User: Which surface of the DUF2384 domain-containing protein from Pseudomonadaceae does this nanobody cover?

Target: MHTFVKHISGKYLIELPEQLVRSMHITAGDRLYIWEVTADGMKRIVVTSSPVHPEAPSMSDACHENHYQVQQLENLALTIFSSREMADRWLSNPKGYLNGLSPLEAARGGRMDEVMERLAQLKSGYF

Starting nanobody: QVQLQESGGGLVQSGGSLRLSCAASRNIQDIQAVGWYRQAPGNQRELVASIFSGGHTNYVDSVKGRFTISRDIAENTVYLQMNSLNPEDTAVYYCKGAELLDDGIVKYWGKGTQVTVSS

A model of the two together, with the target as the first chain:
């Protein structure tokens, strides 16, 4: 999809495609934030619905840190379950208290604390 | 429904030893934690030691070096070896199992066994 820049009454305007408005749930009067982002020698215009800069701690960096934390979760589970297979099964099965996510899905999706709390309760002996 | 049955309690002189047994009605490799707890008259039930199905163990400071938790997987039994007993160890000892299920932690208690340490 694409749009054109229009110059009307001293203003530069772009028309948002209706498809984008529906998918992003944009309503008239909503505030959008516009950023100039340079990556790999290319300038981009990025439009966000929040005031958070698109180059704030990147998803790539978050993925690397999350990978290490997921490994710590897996190691903790191995101290609790009798085999790697049993630990992997528990970590991969959907849980009601995680709204149908598996512990691995929840941990990768930023809910690591909720997953870790369940295991810590068991290890503490005070549950 | 998992059942836990404690045995091995009794009367022992100070400095003596006892071995408690907790027999489970199912494979203890499927029970993620088994713990020994104790309750003296007028007190709350307190943790003594835990063993996890992965083999890791925990002890409270007051029993470290005197008590050893262990298991026999073939017999579906968890043991608590209690050495150098003193009158402060007098209590009802309970076995507790916990399983990590999809809906949380399922817990079950044994009926308890009395340990009395005379001076």

Model: It covers the target's largely hydrophobic T79 to S82 stretch, W90 and the loop around K95, and the last helix and tail, R118 to F127. Numbering runs sequentially along each chain, without an antibody scheme. All structures and binding outcomes here are computed, not measured.

User: Each variant modifies the parent, the best nanobody so far. What would you expect F52->Y, G54->E, L100->I and L101->I to do to binding?

Model: Probably weaken it greatly. No reliable pose emerges. In the parent, CDR3's L100 rests against the target's F81, W90, R118 and L122, while L101 only grazes the target. Isoleucine branches nearer the backbone and may fit worse, but the two CDR2 replacements could equally be responsible.

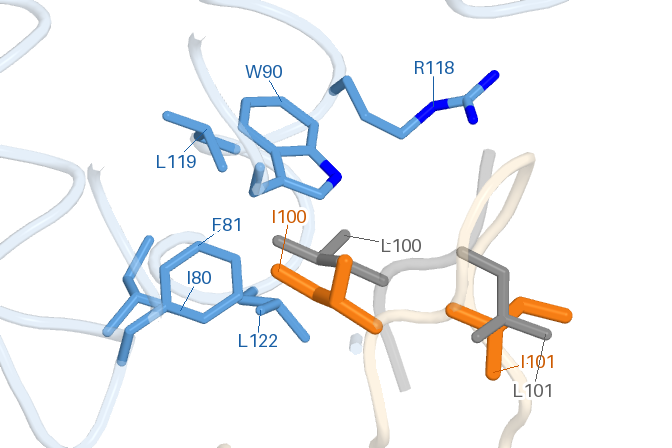
L100->I and L101->I near the target's F81, W90 and L122, with old side chains gray, new ones orange and target residues blue. Throughout, dashed lines are the polar contacts of just the one model drawn; only those that persist from model to model count as bonds in the text.

User: Would D103->E with I105->Q in CDR3 be a gain or a loss?

Model: A predicted loss, with the pose uncertain. The binder's D103 hardly reaches the target, but I105 lies against the target's R118 and F127. A polar amide plausibly suits that aromatic ring less well.

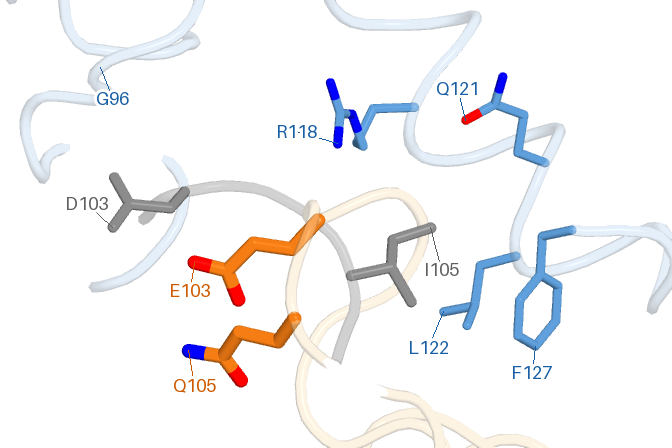
I105->Q and D103->E, laid onto the parent's pose, near the target's G96, R118 and F127.

User: Do F52->Y, K96->T, G104->A and K107->P leave binding better or worse than the parent's?

Model: Worse, as modelled. The binder's Y52 adds hydrogen bonds to the backbone of the target's L122 and K123, and A104 and P107 keep similar contacts. But the short T96 loses lysine's hydrogen bond and packing with the target's F127, which may outweigh the additions.

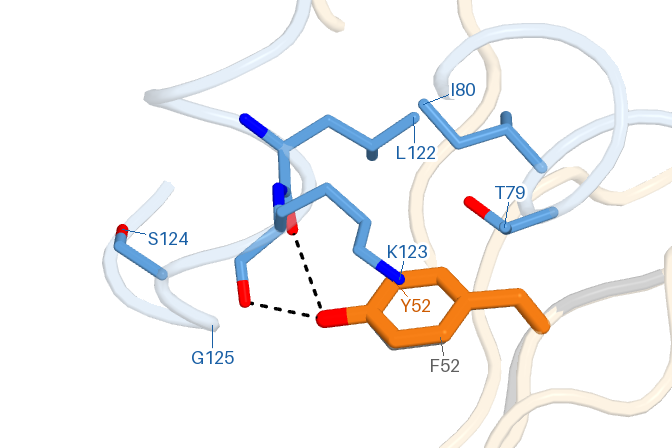
F52->Y beside the target's L122 and K123.

User: Can a variant with G54->Y and H56->D in CDR2 out-bind the parent?

Model: No, it is predicted to fall short, and its placement is unclear. The parent's G54 bonds backbone to backbone with the target's I80, and H56 leans on the target's T79. A bulky ring might disturb that close approach, and aspartate offers less packing surface.

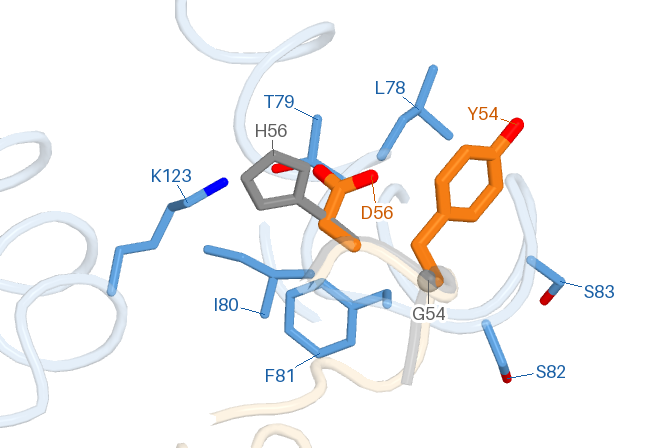
G54->Y and H56->D, laid onto the parent's pose, near the target's T79 and I80.

User: Tighter or looser after Q29->L and A98->G?

Model: Much tighter, by prediction, so this becomes the parent. In CDR1, L29 packs against the target's S82, which glutamine only brushed. In CDR3, G98 gives up packing on the target's F127, while the binder's Y37, L47 and K96 gain contacts with the target's G125 and Y126. Removing a methyl may let the tail settle closer, though neither replacement is tested alone.

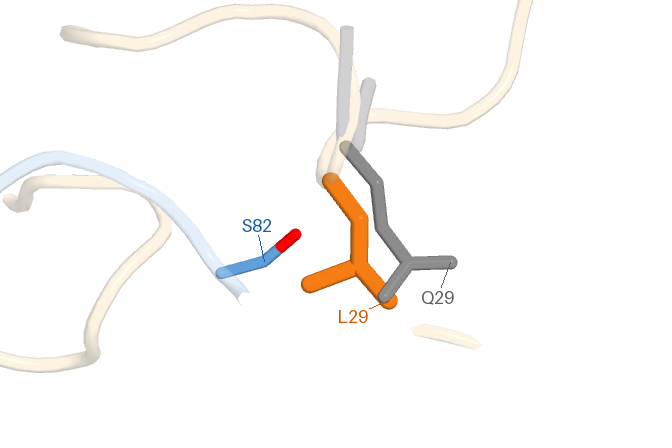
Q29->L beside the target's S82.

User: What do you expect from D30->R, S53->Y, G55->D and G104->S?

Model: Probably far weaker binding, with no dependable pose. Of these binder residues, only S53 makes substantial contact in the parent, hydrogen bonding to the backbone of the target's I80 and S82. Tyrosine may be too large there, and replacing two glycines could also strain the loops.

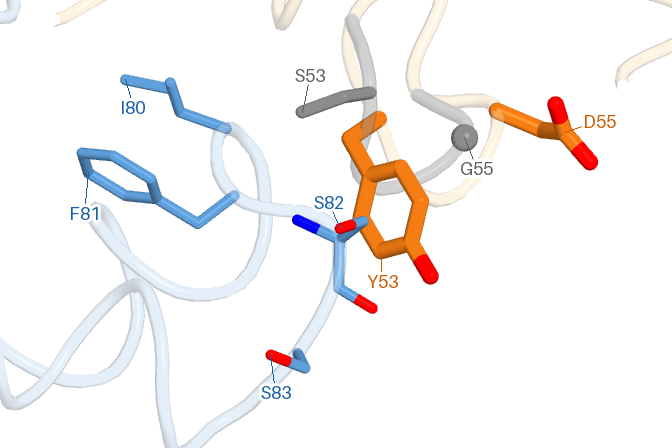
S53->Y and G55->D, laid onto the parent's pose, near the target's I80 to S83.

User: Are S53->I, G54->E, L101->W and D102->E together a gain or a loss?

Model: A computed loss. The binder's E54 forms a salt bridge with the target's K123, but positions 53 and 54 both lose their backbone bonds to the target's I80. E102 trades a salt bridge with the target's K95 for a backbone hydrogen bond, and W101 remains peripheral. The new charge pair seems not to repay the losses.

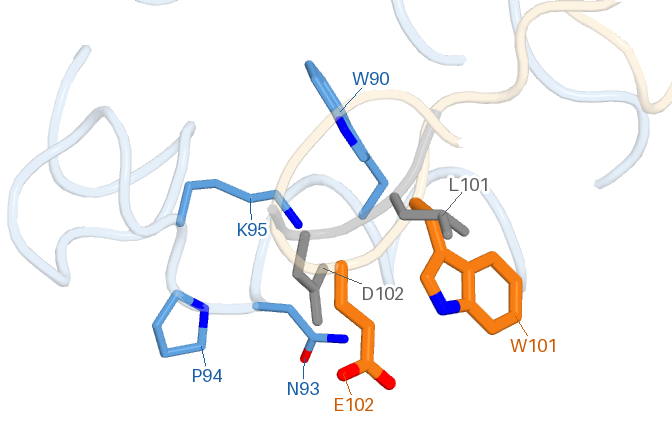
D102->E and L101->W near the target's W90 and K95.

User: Tell me whether F52->L with D102->Y binds better or worse.

Model: Better, in the prediction, and both carry forward. The binder's L52 touches the target's I80 as well as K123. Y102 gives up the salt bridge, but lies along the target's P94, K95 and G96 and bonds backbone to backbone with G96. Covering this loop may be worth more than an exposed charge pair, which competes with water.

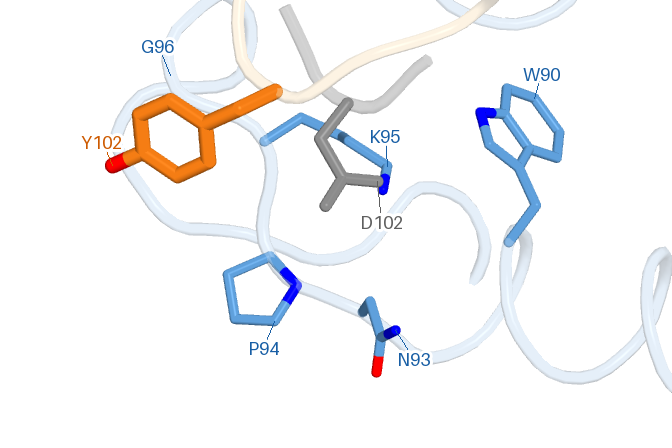
D102->Y against the target's P94, K95 and G96.

User: Can Y102->D with V106->A out-bind this parent?

Model: No, it is expected to fall far short. The binder's D102 recovers its salt bridge with the target's K95 but loses P94 and G96. Position 106 has no steady contact either way, so the missing tyrosine is the likelier cause, although alanine could alter CDR3's shape.

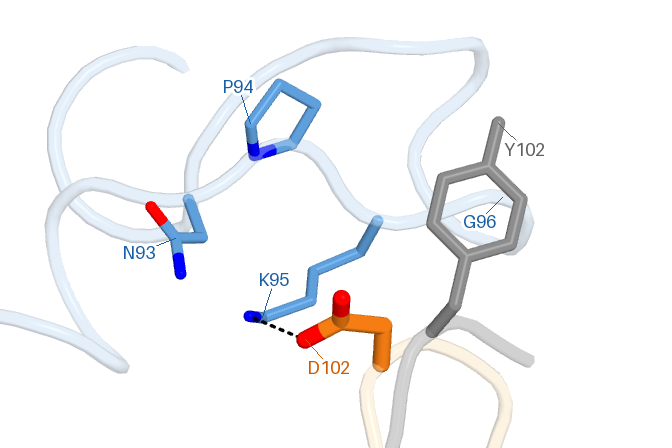
Y102->D beside the target's P94, K95 and G96.

User: Tighter or looser with Q32->K and D103->E?

Model: Looser, as computed. In CDR1, K32 still meets the target's I80 and F81, and E103 stays at the margin. The binder's S53 loses a hydrogen bond to the target's S82. A charge beside hydrophobic residues may be costly, but the contacts explain little.

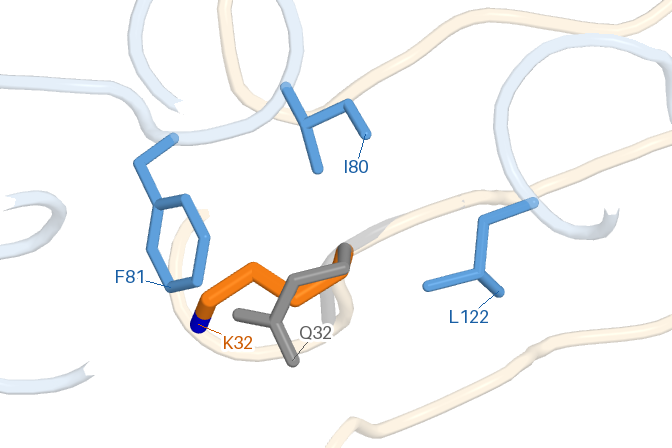
Q32->K near the target's I80 and F81, with the parent laid onto the new pose.

User: How would Q32->N, S53->A, I105->L and K107->D affect binding?

Model: Probably weaken it sharply, and no pose is trustworthy. The parent's Q32 and S53 meet the target around F81, its I105 spans the target's R118, Q121, L122 and F127, and K107 also rests on F127. Reshaping one side chain and reversing a charge there could loosen the hold on the tail.

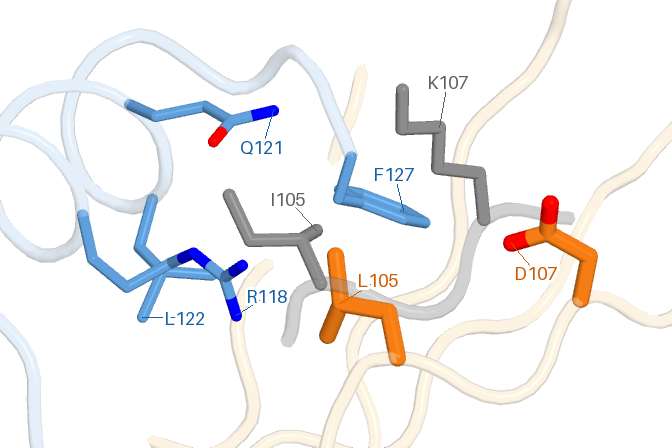
I105->L and K107->D near the target's R118, Q121, L122 and F127.

User: Would Q32->N, A33->I, S53->A and G54->A be a gain or a loss?

Model: A predicted gain, giving a new parent. The binder's N32 adds the target's L122 to its contacts, and I33 puts a larger hydrophobe against L122 and F127. A53 loses a hydrogen bond to the target's S82 but bonds to I80's backbone, while A54 keeps its own bond and adds packing on T79 and I80. Credit cannot be divided, but N32 and A53 also appear in the previous variant, which suggests its trouble lies in CDR3.

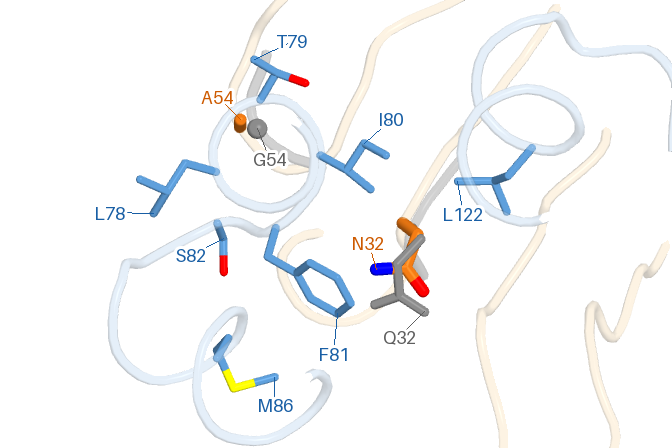
G54->A and Q32->N near the target's T79, I80, F81 and L122.

User: Is binding better or worse with N32->L, E99->Y, L100->W and K107->F?

Model: Far worse, according to the prediction. The binder's W100 meets the target's R89 and W90, abandoning leucine's contacts with F81, L119 and L122, perhaps because the indole cannot fit. L32 keeps only the target's F81, F107 loses a hydrogen bond to the target's F127, and Y99 finds no steady partner.

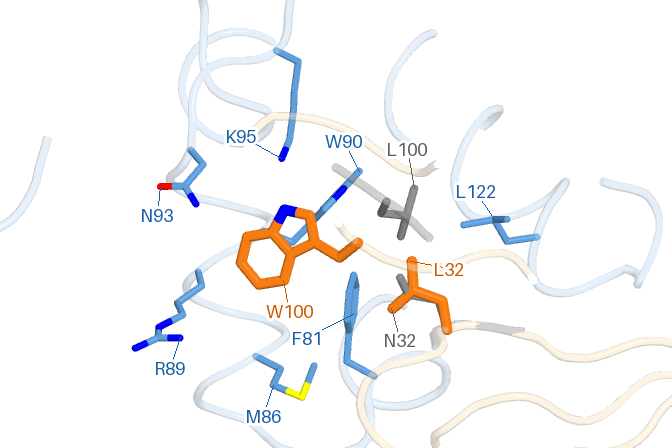
L100->W and N32->L near the target's F81, R89, W90 and L122, with the parent laid onto the new pose.

User: Can L29->V, L52->S, A54->E and K96->R out-bind the parent?

Model: No, predicted binding falls far short, without a credible pose. All four alter contacts. Valine and serine offer less surface to the target's S82 and I80, glutamate puts charge beside I80, and arginine may not reproduce lysine's bonds to the target's G125 and F127.

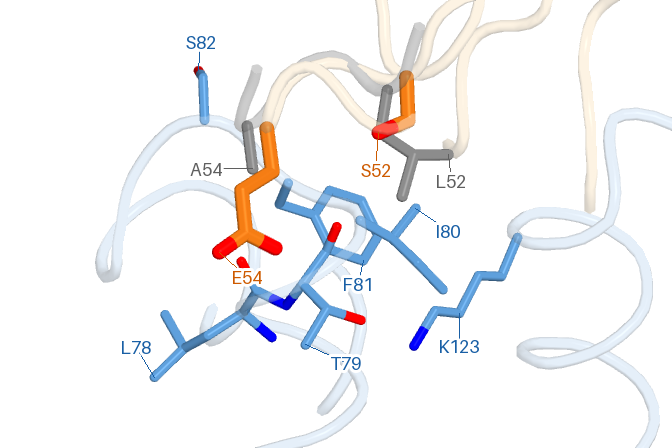
A54->E and L52->S near the target's T79, I80 and K123.

User: Tighter or looser after I33->L, G97->Y, Y102->D and G104->Q?

Model: Much looser, as modelled. The binder's L33 loses the target's L122, and D102 only skims the target's N93 and K95, while the binder's Y97 and Q104 add no firm contact. CDR1 also loses contacts with the target's I80 and S82. The result again fits a preference for tyrosine at 102, without isolating it.

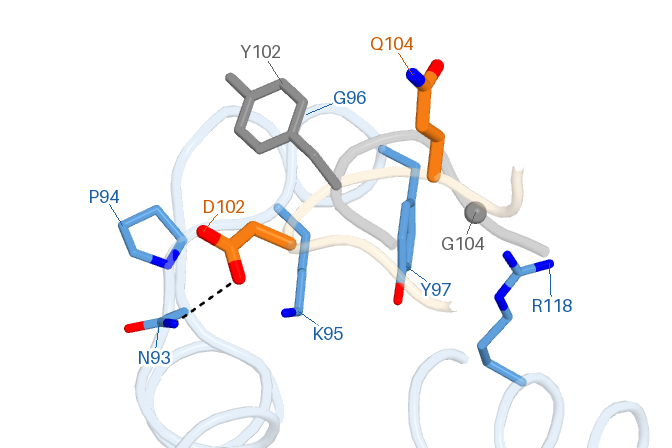
Y102->D and G104->Q near the target's N93 to Y97 and R118.

User: Which design is best overall?

Model: The one combining Q29->L, Q32->N, A33->I, F52->L, S53->A, G54->A, A98->G and D102->Y. Its interface is confidently modelled, and its predicted binding is far better than the starting nanobody's.

Final nanobody: QVQLQESGGGLVQSGGSLRLSCAASRNILDINIVGWYRQAPGNQRELVASILAAGHTNYVDSVKGRFTISRDIAENTVYLQMNSLNPEDTAVYYCKGGELLYDGIVKYWGKGTQVTVSS

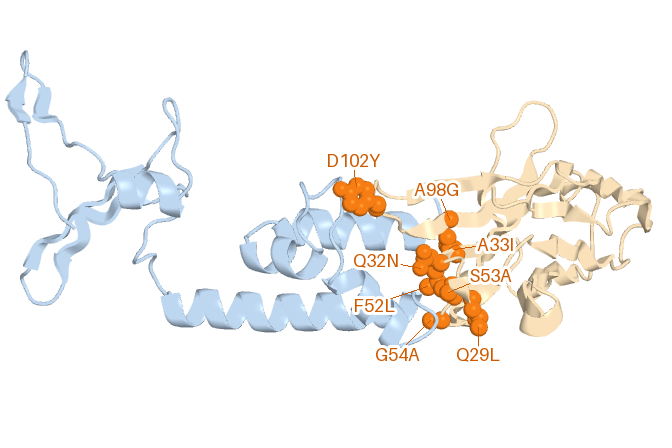
The whole final complex, with the target pale blue, the binder pale orange and side chains that differ from the start as orange spheres.

User: What does this target want from a binder?

Model: The predictions favor small residues at binder positions 53 and 54, bonding to the backbone of the target's I80, with L29, N32 and L52 packing nearby. They favor aliphatic side chains, the binder's I33, L100 and I105, around the target's L122, and tyrosine at 102 along the target's P94 to G96 loop. The target's tail is held by the binder's Y37, L47, K96 and K107, with glycine at 98 alongside.

Since replacements come in groups, each preference is an inference. The predictions argue against bulk or charge at binder positions 53 and 54, tryptophan at 100, replacing either tail-binding lysine, and trading Y102's packing for a salt bridge.